Scientist: The target is ferrous iron transport protein A: MRLCEVEPGRSVRVKRITGGPVGRFMEMGLLPGTEVKVVKRAPLGDPIEVIVRGYRLSLRLEEAKYLEVE

The starting antibody Fv is: VH: QVQLVQSGAEVKKPGASVKVSCKASGYTFTKYFISWVRQAPGQGIEWMGWIYPKNDSPNYAQKVQGRVTMTTDRSTSTAYMDLRSLRSDDTAVYYCARVAFAGVSDSSYHLGIDVWGQGTTVTVSS VL: DVVMTQSPLSLPVTLGQPASISCRSSQSLVHSGGNSYVNWFQQRPGQSPRRLIYKTSNRASGVPDRFSGSGSGTDFTLKISRVEAEDVGFYYCMQMDMFPLTFGGGTKVEIK

Backbone model:
Amino acid sequence: MRLCEVEPGRSVRVKRITGGPVGRFMEMGLLPGTEVKVVKRAPLGDPIEVIVRGYRLSLRLEEAKYLEVE
Amino acid sequence: QVQLVQSGAEVKKPGASVKVSCKASGYTFTKYFISWVRQAPGQGIEWMGWIYPKNDSPNYAQKVQGRVTMTTDRSTSTAYMDLRSLRSDDTAVYYCARVAFAGVSDSSYHLGIDVWGQGTTVTVSS
Amino acid sequence: DVVMTQSPLSLPVTLGQPASISCRSSQSLVHSGGNSYVNWFQQRPGQSPRRLIYKTSNRASGVPDRFSGSGSGTDFTLKISRVEAEDVGFYYCMQMDMFPLTFGGGTKVEIK
């Protein structure tokens, strides 16, 4: 399952980074083993807002598709 | 001091496999990715993939997908790269390298490859 | 894959003079955060590479301040303000903006 497919309100754990802006993901702490909670989607469905290690982050679906989660 | 110490040189025939080890010391092994790259004689550097020791989660470059397996042994702080079905164009120096990222307790945010092993020469000859 | 094209291939320099190495990506490396994750490495003869620059313009720990990085979009530069004898070797750029991670072809710096 990819992060872009996760419904708002669910918490998932990053399994691996499969592509995309990997340097940015690492800087944001979006690493394997990290818990991510999907909080909401913007009115047009993109971007999504997530909580990572207590901080809120905004991700485009085109970015989130590169984060495999479980 | 952070160190990555690799296994010794290997000579292999086409069709064989090679497994290179990379023993880490001087840091918490499970907090950093280990990347594998190679450098063919007289050529540039090619990224092969990386693995996160905390959960043994690898990512492989497409060119080597299906022929490579990257694993770790957390009890010995050692990473392994197993390359199968060797061809003459796999002749290279293979490096392991530590990858730093945000959220590491070492207080430094020096993102990217920050420490390299000494290299392991793999020669594939018929 | 993002192709990183380095120039020049060979760079003979006089001691104490500046050196400049260019790296161009086949596509823009600017993401939603405005950053590019281009690294620069030095490989002295017979040694493994060492990191000089990360995130385009940040010097790695222990790297002399004569090394600097800059650039954005598709164009990235490593500068050595005053070349010293110990600076001979190969220099490589690498992007980690997209998988797979890709390196430039390298630039050989030698003393003239």
């Amino acid at each position: 399952m990819r992060l872009c497919e996760v419904e708002p309100g669910r918490s998932v754990r990053v399994k691996r980074i499969t592509g995309g802006p990997v340097g940015r993901f690492m800087e944001m702490g979006l690493l394997p083993g990290t818990e991510v909670k999907v909080v909401k989607r913007a009115p047009l469905g993109d971007p999504i807002e997530v909580i990572v290690r207590g901080y809120r982050l905004s991700l485009r679906l085109e970015e989130a598709k590169y984060l495999e989660v479980e | 001091q952070v160190q990555l110490v690799q296994s010794g040189a290997e000579v292999k025939k086409p069709g064989a496999s090679v497994k290179v080890s990379c023993k880490a010391s001087g840091y918490t092994f499970t907090k950093y990715f280990i990347s594998w790259v190679r450098q063919a004689p007289g050529q540039g550097i090619e990224w092969m993939g990386w693995i996160y020791p905390k959960n043994d989660s690898p990512n492989y470059a497409q060119k080597v997908q299906g022929r490579v397996t990257m694993t770790t042994d957390r009890s010995t702080s050692t990473a392994y790269m197993d390359l199968r079905s060797l061809r003459s164009d796999d002749t290279a120096v293979y490096y392991c390298a530590r990858v730093a990222f945000a959220g590491v307790s070492d207080s430094s945010y020096h993102l990217g490859i920050d420490v390299w092993g000494q290299g392991t020469t793999v020669t594939v000859s018929s | 894959d993002v192709v990183m094209t380095q120039s020049p291939l060979s760079l003979p320099v006089t001691l104490g003079q500046p050196a400049s190495i260019s790296c161009r990506s086949s596509q823009s490396l600017v993401h939603s955060g405005g950053n590019s994750y281009v690294n620069w490495f030095q490989q002295r003869p017979g040694q493994s590479p060492r990191r000089l620059i990360y995130k385009t313009s940040n010097r790695a720990s222990g790297v002399p301040d004569r090394f600097s990085g800059s650039g954005s979009g598709t164009d990235f530069t490593l500068k050595i303000s005053r070349v010293e004898a110990e600076d001979v070797g190969f220099y490589y750029c690498m992007q980690m903006d997209m998988f797979p991670l890709t390196f430039g072809g390298g630039t050989k710096v030698e003393i003239k």

Colleague: Every structure and binding outcome here is predicted by modelling, not measured.

Scientist: With each chain numbered sequentially, H: and L: marking the heavy and light chains, and target residues unprefixed, what do H:p.Phe33Asp, H:p.Ala102Phe and L:p.Tyr37Ser do together?

Colleague: The modelled interaction gets weaker, so the starting design remains the current lead. In that design, H:Phe33 rests against Pro32, H:Ala102 shares a backbone hydrogen bond with Met26, and L:Tyr37 lies across Gly23, Arg24 and Glu27, hydrogen bonding to the last. The candidate has no reliable pose. Removing the aromatic rings may cost packing, but no substitution can be singled out.

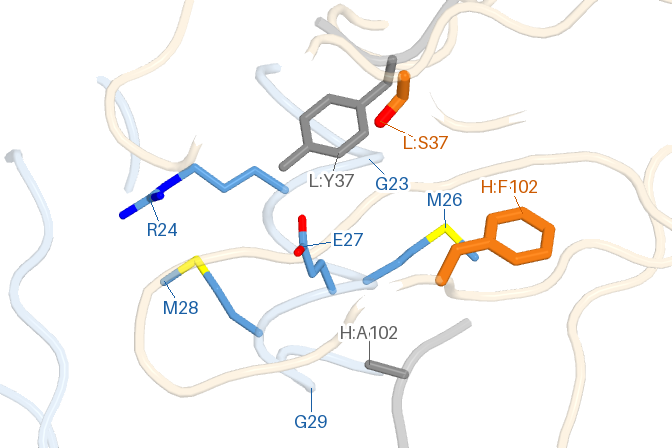
L:p.Tyr37Ser and H:p.Ala102Phe are overlaid on the earlier pose, with old side chains gray, new ones orange, and target residues including Gly23, Met26 and Glu27 blue. Here and below, any dashes link polar atoms that lie close in one sampled model; the text goes by what most predictions agree on, which may be fewer bonds.

Scientist: What about H:p.Ala102His, L:p.Lys55Leu and L:p.Asp97Tyr?

Colleague: The modelled interaction holds about level, and the lead stays. The salt bridge from L:Lys55 to Glu27 disappears, as does the backbone bond from H:Ala102 to Met26. Meanwhile, the backbone of L:Tyr97 bonds to Val22 and Gly23, and H:Phe33 reaches Met26. Gains and losses may cancel.

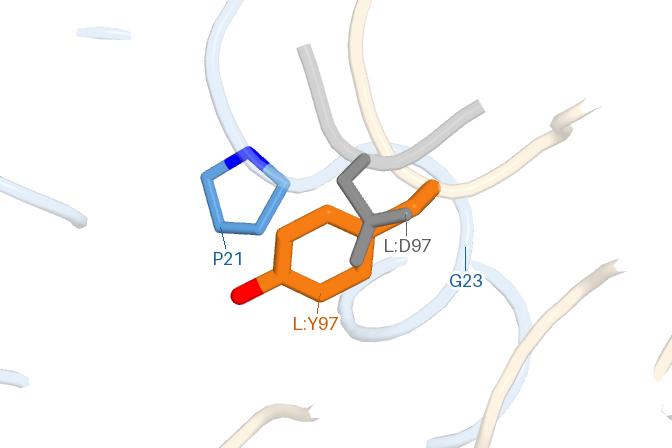
L:p.Asp97Tyr is shown beside target Pro21 and Gly23.

Scientist: How does the candidate with H:p.Gly103Ala, H:p.Leu111Ile and L:p.Phe99Arg fare?

Colleague: Its modelled interaction is weaker. In the lead, H:Gly103 grazes Arg53, H:Leu111 meets Met26 and Glu27, and L:Phe99 covers Ile17, Thr18, Gly19 and Val22. Charged arginine probably suits that largely nonpolar patch poorly, though the combined changes and an uncertain pose leave the cause open.

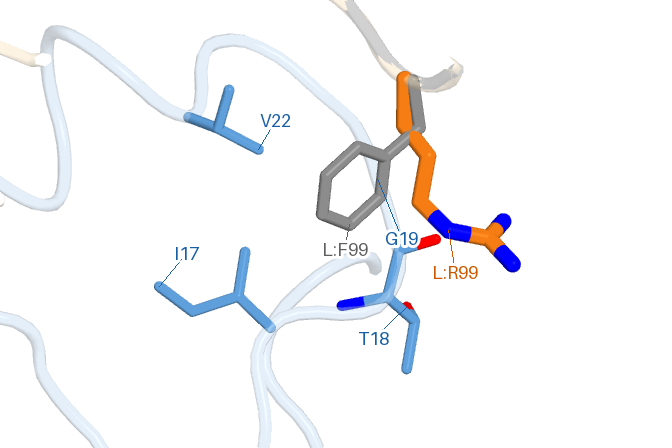
L:p.Phe99Arg is overlaid on the earlier pose near target Ile17 and Val22.

Scientist: And H:p.Phe33Leu alone, in CDR-H1?

Colleague: This weakens the modelled interaction. Leucine stays hydrophobic but lacks the flat ring that lies against Pro32. Aromatic faces often pair well with proline, so shape may matter here, although the candidate cannot be placed reliably.

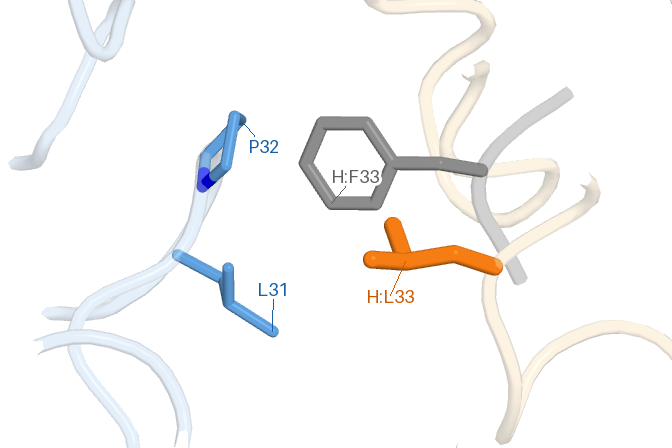
H:p.Phe33Leu appears with target Leu31 and Pro32.

Scientist: What happens with L:p.Gly33Asp, in CDR-L1?

Colleague: The modelled interaction gets weaker. L:Gly33 has no consistent target contact, and the candidate has no dependable pose, so contacts do not explain the result.

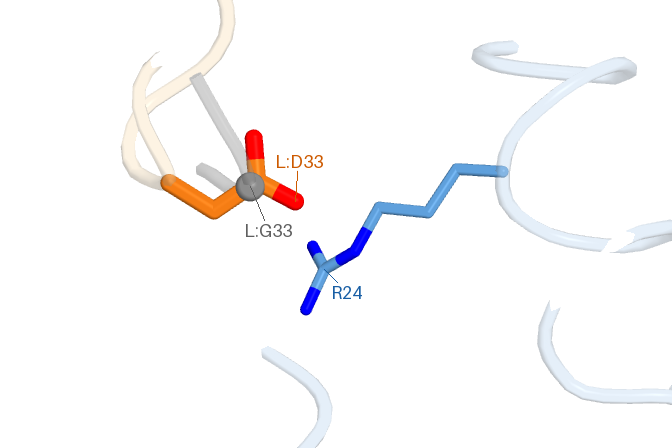
L:p.Gly33Asp is drawn with target Arg24.

Scientist: What does H:p.Leu111Gln do in CDR-H3?

Colleague: It gives a weaker modelled interaction. The leucine sits against Met26 and Glu27, and a polar amide is probably a poorer partner for methionine's hydrophobic side chain. Where the glutamine would settle is unclear.

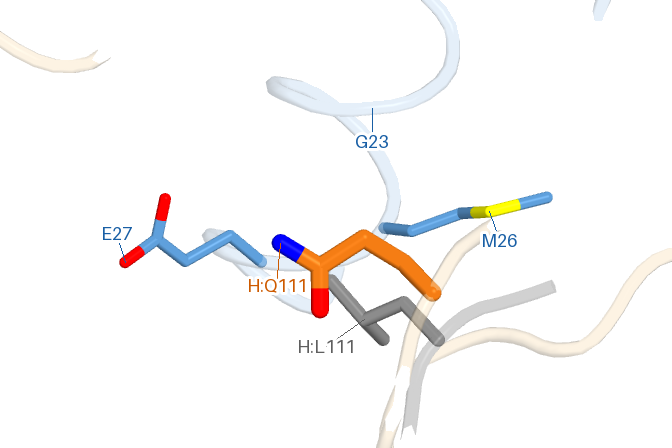
H:p.Leu111Gln is shown near target Gly23, Met26 and Glu27.

Scientist: How about L:p.His31Asp, in CDR-L1?

Colleague: The modelled interaction gets stronger, making this the current lead. Histidine leans on Pro21, whereas aspartate lies against Arg24, whose positive charge plausibly favors an acidic neighbor. Elsewhere, H:Phe33 gains contact with Met26, and H:Leu111 trades Glu27 for Gly23, so some benefit may be indirect.

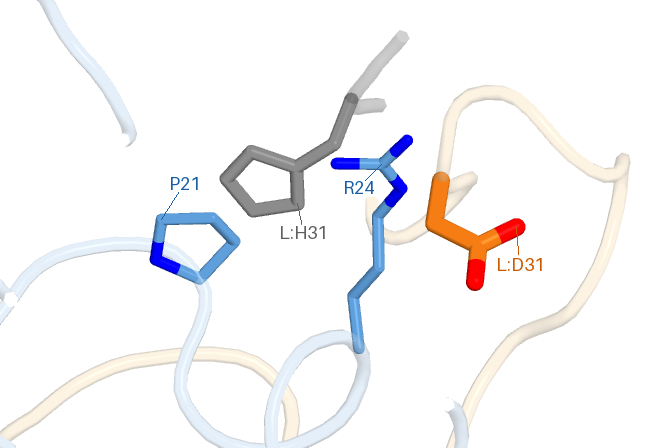
L:p.His31Asp appears beside target Pro21 and Arg24.

Scientist: On that lead, what does L:p.Asp97Lys do in CDR-L3?

Colleague: The modelled strength is about unchanged, so aspartate stays. In this lead, L:Asp97 hydrogen bonds to Val22 and Gly23, backbone to backbone. Lysine keeps the Val22 bond, while L:Phe99 loses touch with Thr18. Bonding through the main chain may explain why reversing the charge matters so little.

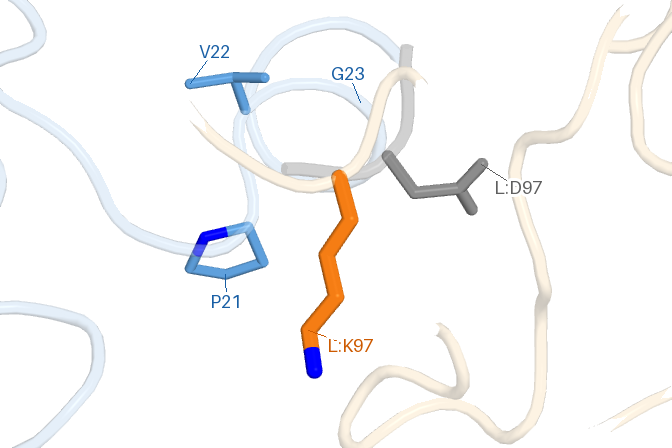
L:p.Asp97Lys is drawn with target Pro21, Val22 and Gly23.

Scientist: And L:p.Asp97Met?

Colleague: Here the modelled interaction weakens. Methionine could in principle make the same backbone bonds to Val22 and Gly23, yet no trustworthy pose emerges. The side chain seems to matter after all, for reasons the contacts do not reveal.

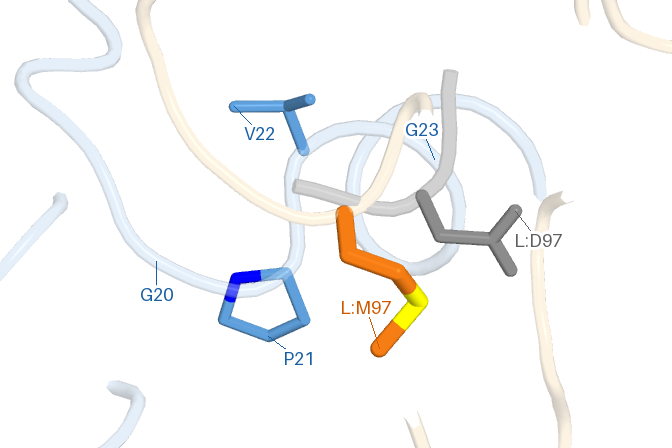
L:p.Asp97Met is shown along target Gly20 through Gly23.

Scientist: What comes of combining H:p.Ser57Arg, L:p.Asp97Ile and L:p.Phe99Ser?

Colleague: A much weaker modelled interaction, with no convincing pose. Serine removes the ring of L:Phe99 from Ile17 and Val22, arginine brings positive charge to a position skimming Lys15 and Arg16, and branched isoleucine could disturb the backbone bonds of L:Asp97. Any of these might contribute.

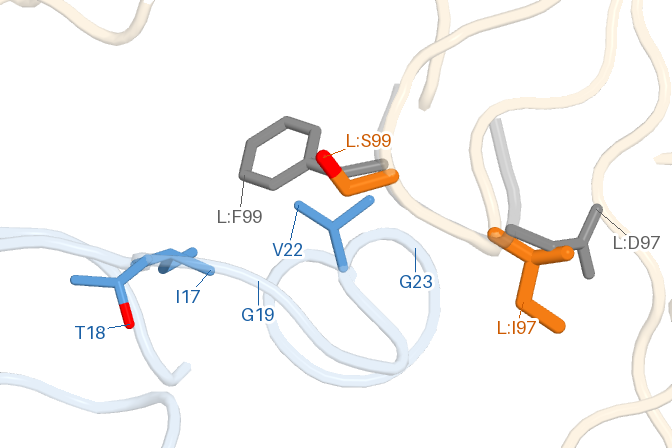
L:p.Phe99Ser and L:p.Asp97Ile are overlaid on the earlier pose near target Ile17, Val22 and Gly23.

Scientist: What about H:p.Ser57Tyr alone, in CDR-H2?

Colleague: The modelled interaction gets weaker. Tyrosine presses against Lys15 and Arg16, which serine only brushes, but L:Tyr37 loses its contact with Arg24. The bulky ring may gain local contact at the expense of the fit elsewhere.

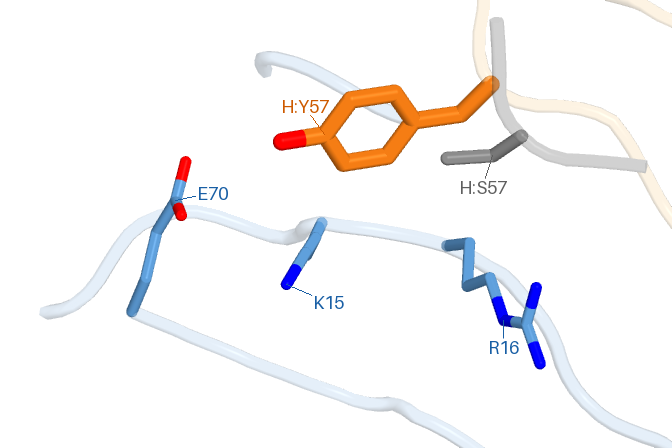
H:p.Ser57Tyr appears with target Lys15, Arg16 and Glu70.

Scientist: How does L:p.Phe99Val fare in CDR-L3?

Colleague: It makes the modelled interaction far weaker. Phenylalanine spans Ile17, Thr18, Gly19 and Val22, and the candidate has no reliable placement. Valine is also hydrophobic, so this isolated change suggests that the patch needs the ring's reach and broad surface.

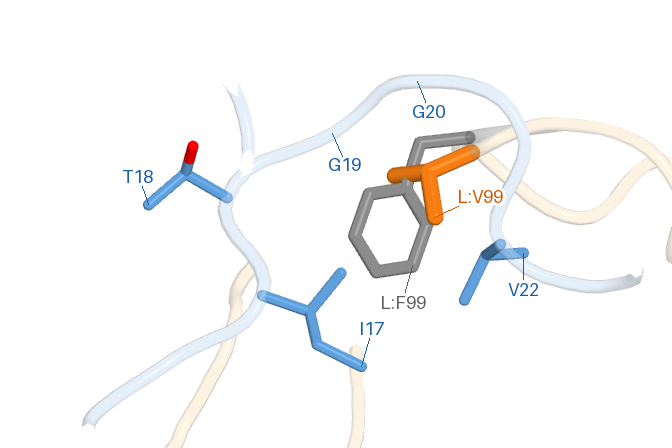
L:p.Phe99Val is shown with target Ile17 through Gly20 and Val22.

Scientist: And H:p.Ser105Asp, in CDR-H3?

Colleague: The modelled interaction comes out weaker. Neither residue keeps a stable contact with the target, so the contacts offer no explanation.

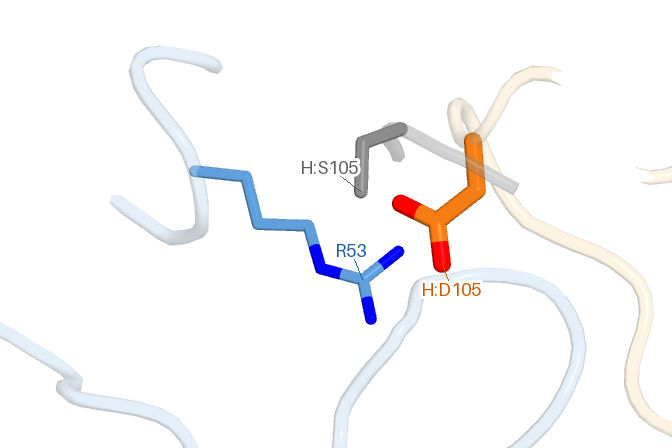
H:p.Ser105Asp is drawn with target Arg53.

Scientist: In the same loop, what does H:p.Ala102Glu do?

Colleague: It weakens the modelled interaction. In the current lead, alanine only grazes Met26 and Glu27. Glutamate makes fuller contact with Glu27, but bringing like charges together probably outweighs that gain.

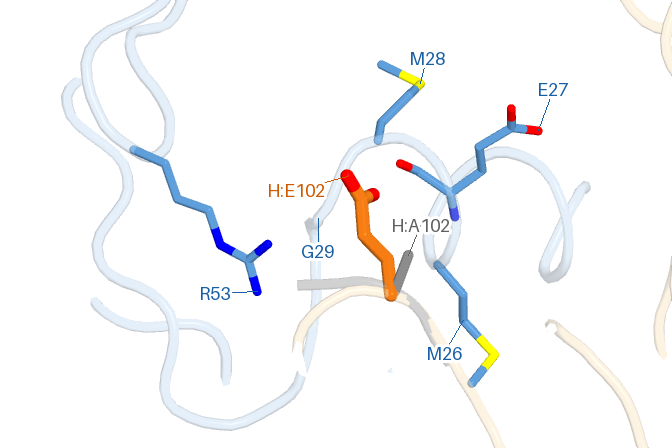
H:p.Ala102Glu appears near target Met26, Glu27 and Arg53.

Scientist: And H:p.Ala102Pro?

Colleague: The modelled interaction gets much stronger, and this candidate becomes the current lead. Proline also settles against Glu27, but without a negative charge, and its ring restricts the backbone, which may hold CDR-H3 in a suitable shape. The gain comes even though L:Phe99 loses contact with Thr18.

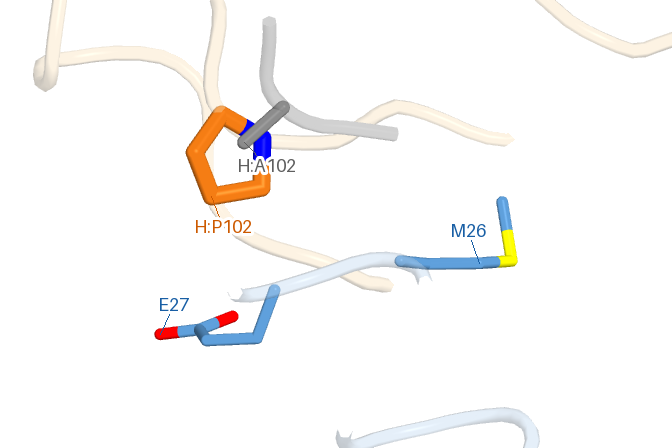
H:p.Ala102Pro is shown beside target Met26 and Glu27.

Scientist: What happens with H:p.Phe33Val, H:p.Asn55Trp and L:p.Tyr37Glu?

Colleague: The modelled interaction is weaker, so the lead stays. H:Phe33 touches Met26, Leu31 and Pro32, while valine reaches only Leu31. L:Tyr37 rests on Gly23 and Glu27, while glutamate finds no lasting partner. The pose changes too: H:Asn55 skims Lys15, Pro32 and Gly33, but tryptophan hydrogen bonds to the backbone of Met26 and Glu27. Those new bonds apparently do not repay the lost packing.

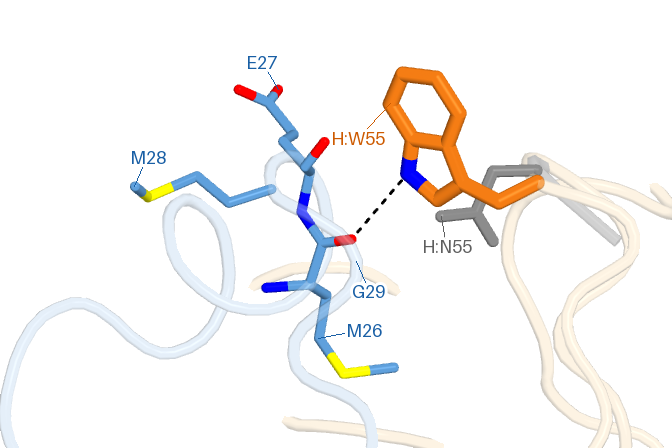
H:p.Asn55Trp is shown near target Met26 through Gly29, with the old binder overlaid on the new pose.

Scientist: How about L:p.Asp97Ser?

Colleague: That strengthens the modelled interaction, and serine joins the lead. The backbone bonds to Val22 and Gly23 persist, so the contacts show no clear cause. A small, neutral, polar side chain may simply fit this close approach more easily than aspartate, lysine or methionine.

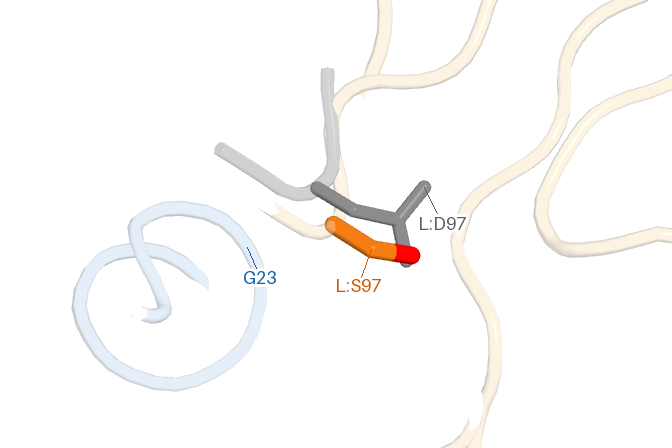
L:p.Asp97Ser appears next to target Gly23.

Scientist: What do H:p.Ser57Val, H:p.Pro58Thr and L:p.Gly33Asp do together?

Colleague: The modelled interaction gets stronger, and all three are kept. Each replaces a glancing contact: H:Val57 nestles against Arg16 and Pro32, the backbone of H:Thr58 hydrogen bonds to Arg16, and L:Asp33 forms a salt bridge with Arg24. H:Asn55 also gains a bond to the backbone of Pro32, while CDR-L3 gains packing at Ile17 and loses some along Gly19 to Pro21.

No substitution can take the credit alone. L:p.Gly33Asp by itself weakens the starting design's modelled interaction, so either its effect depends on the surrounding changes or its companions outweigh it.

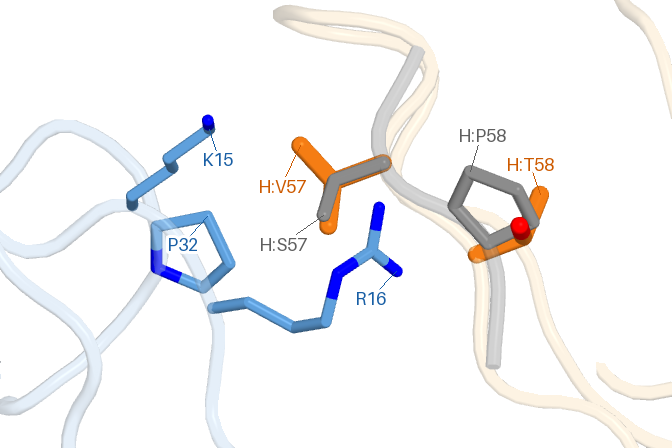
H:p.Ser57Val and H:p.Pro58Thr are drawn with target Lys15, Arg16 and Pro32.

Scientist: Which design is best overall?

Colleague: That last candidate, whose modelled interaction is far stronger than the starting design's. It carries H:p.Ser57Val, H:p.Pro58Thr, H:p.Ala102Pro, L:p.His31Asp, L:p.Gly33Asp and L:p.Asp97Ser.

Its sequence is: VH: QVQLVQSGAEVKKPGASVKVSCKASGYTFTKYFISWVRQAPGQGIEWMGWIYPKNDVTNYAQKVQGRVTMTTDRSTSTAYMDLRSLRSDDTAVYYCARVAFPGVSDSSYHLGIDVWGQGTTVTVSS VL: DVVMTQSPLSLPVTLGQPASISCRSSQSLVDSDGNSYVNWFQQRPGQSPRRLIYKTSNRASGVPDRFSGSGSGTDFTLKISRVEAEDVGFYYCMQMSMFPLTFGGGTKVEIK

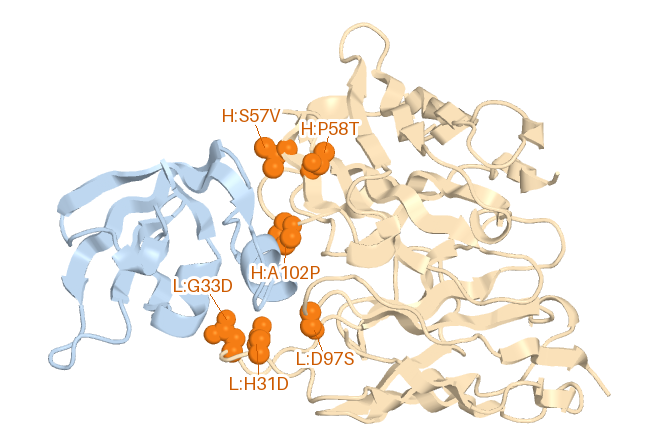
The final complex shows the target in pale blue and the binder in pale orange, with side chains that differ from the start as orange spheres.

Scientist: So what does this target want from a binder?

Colleague: The predictions favor broad hydrophobic cover over Ile17, Val22, Met26, Leu31 and Pro32. Single substitutions support keeping the ring of L:Phe99 above all, along with H:Phe33 and H:Leu111. H:Trp50, H:Tyr52 and H:Phe101 also cover that surface, though no candidate tests them.

Near Arg24, they favor acidic L:Asp31, with L:Asp33 supported only in combination. Beside Glu27, they favor rigid, uncharged H:Pro102, accompanied by the ring of L:Tyr37 and the salt bridge from L:Lys55. Small, polar L:Ser97 suits the backbone pairing with Val22 and Gly23, and compact H:Val57 and H:Thr58 fit beside Arg16 as part of a combined change.

They disfavor shrinking the tested aromatic residues, replacing H:Leu111 with polar glutamine, placing acids at H:102 or H:105, and putting tyrosine at H:57 or methionine at L:97. Extra contact appears to help only when its shape and charge suit that part of the target.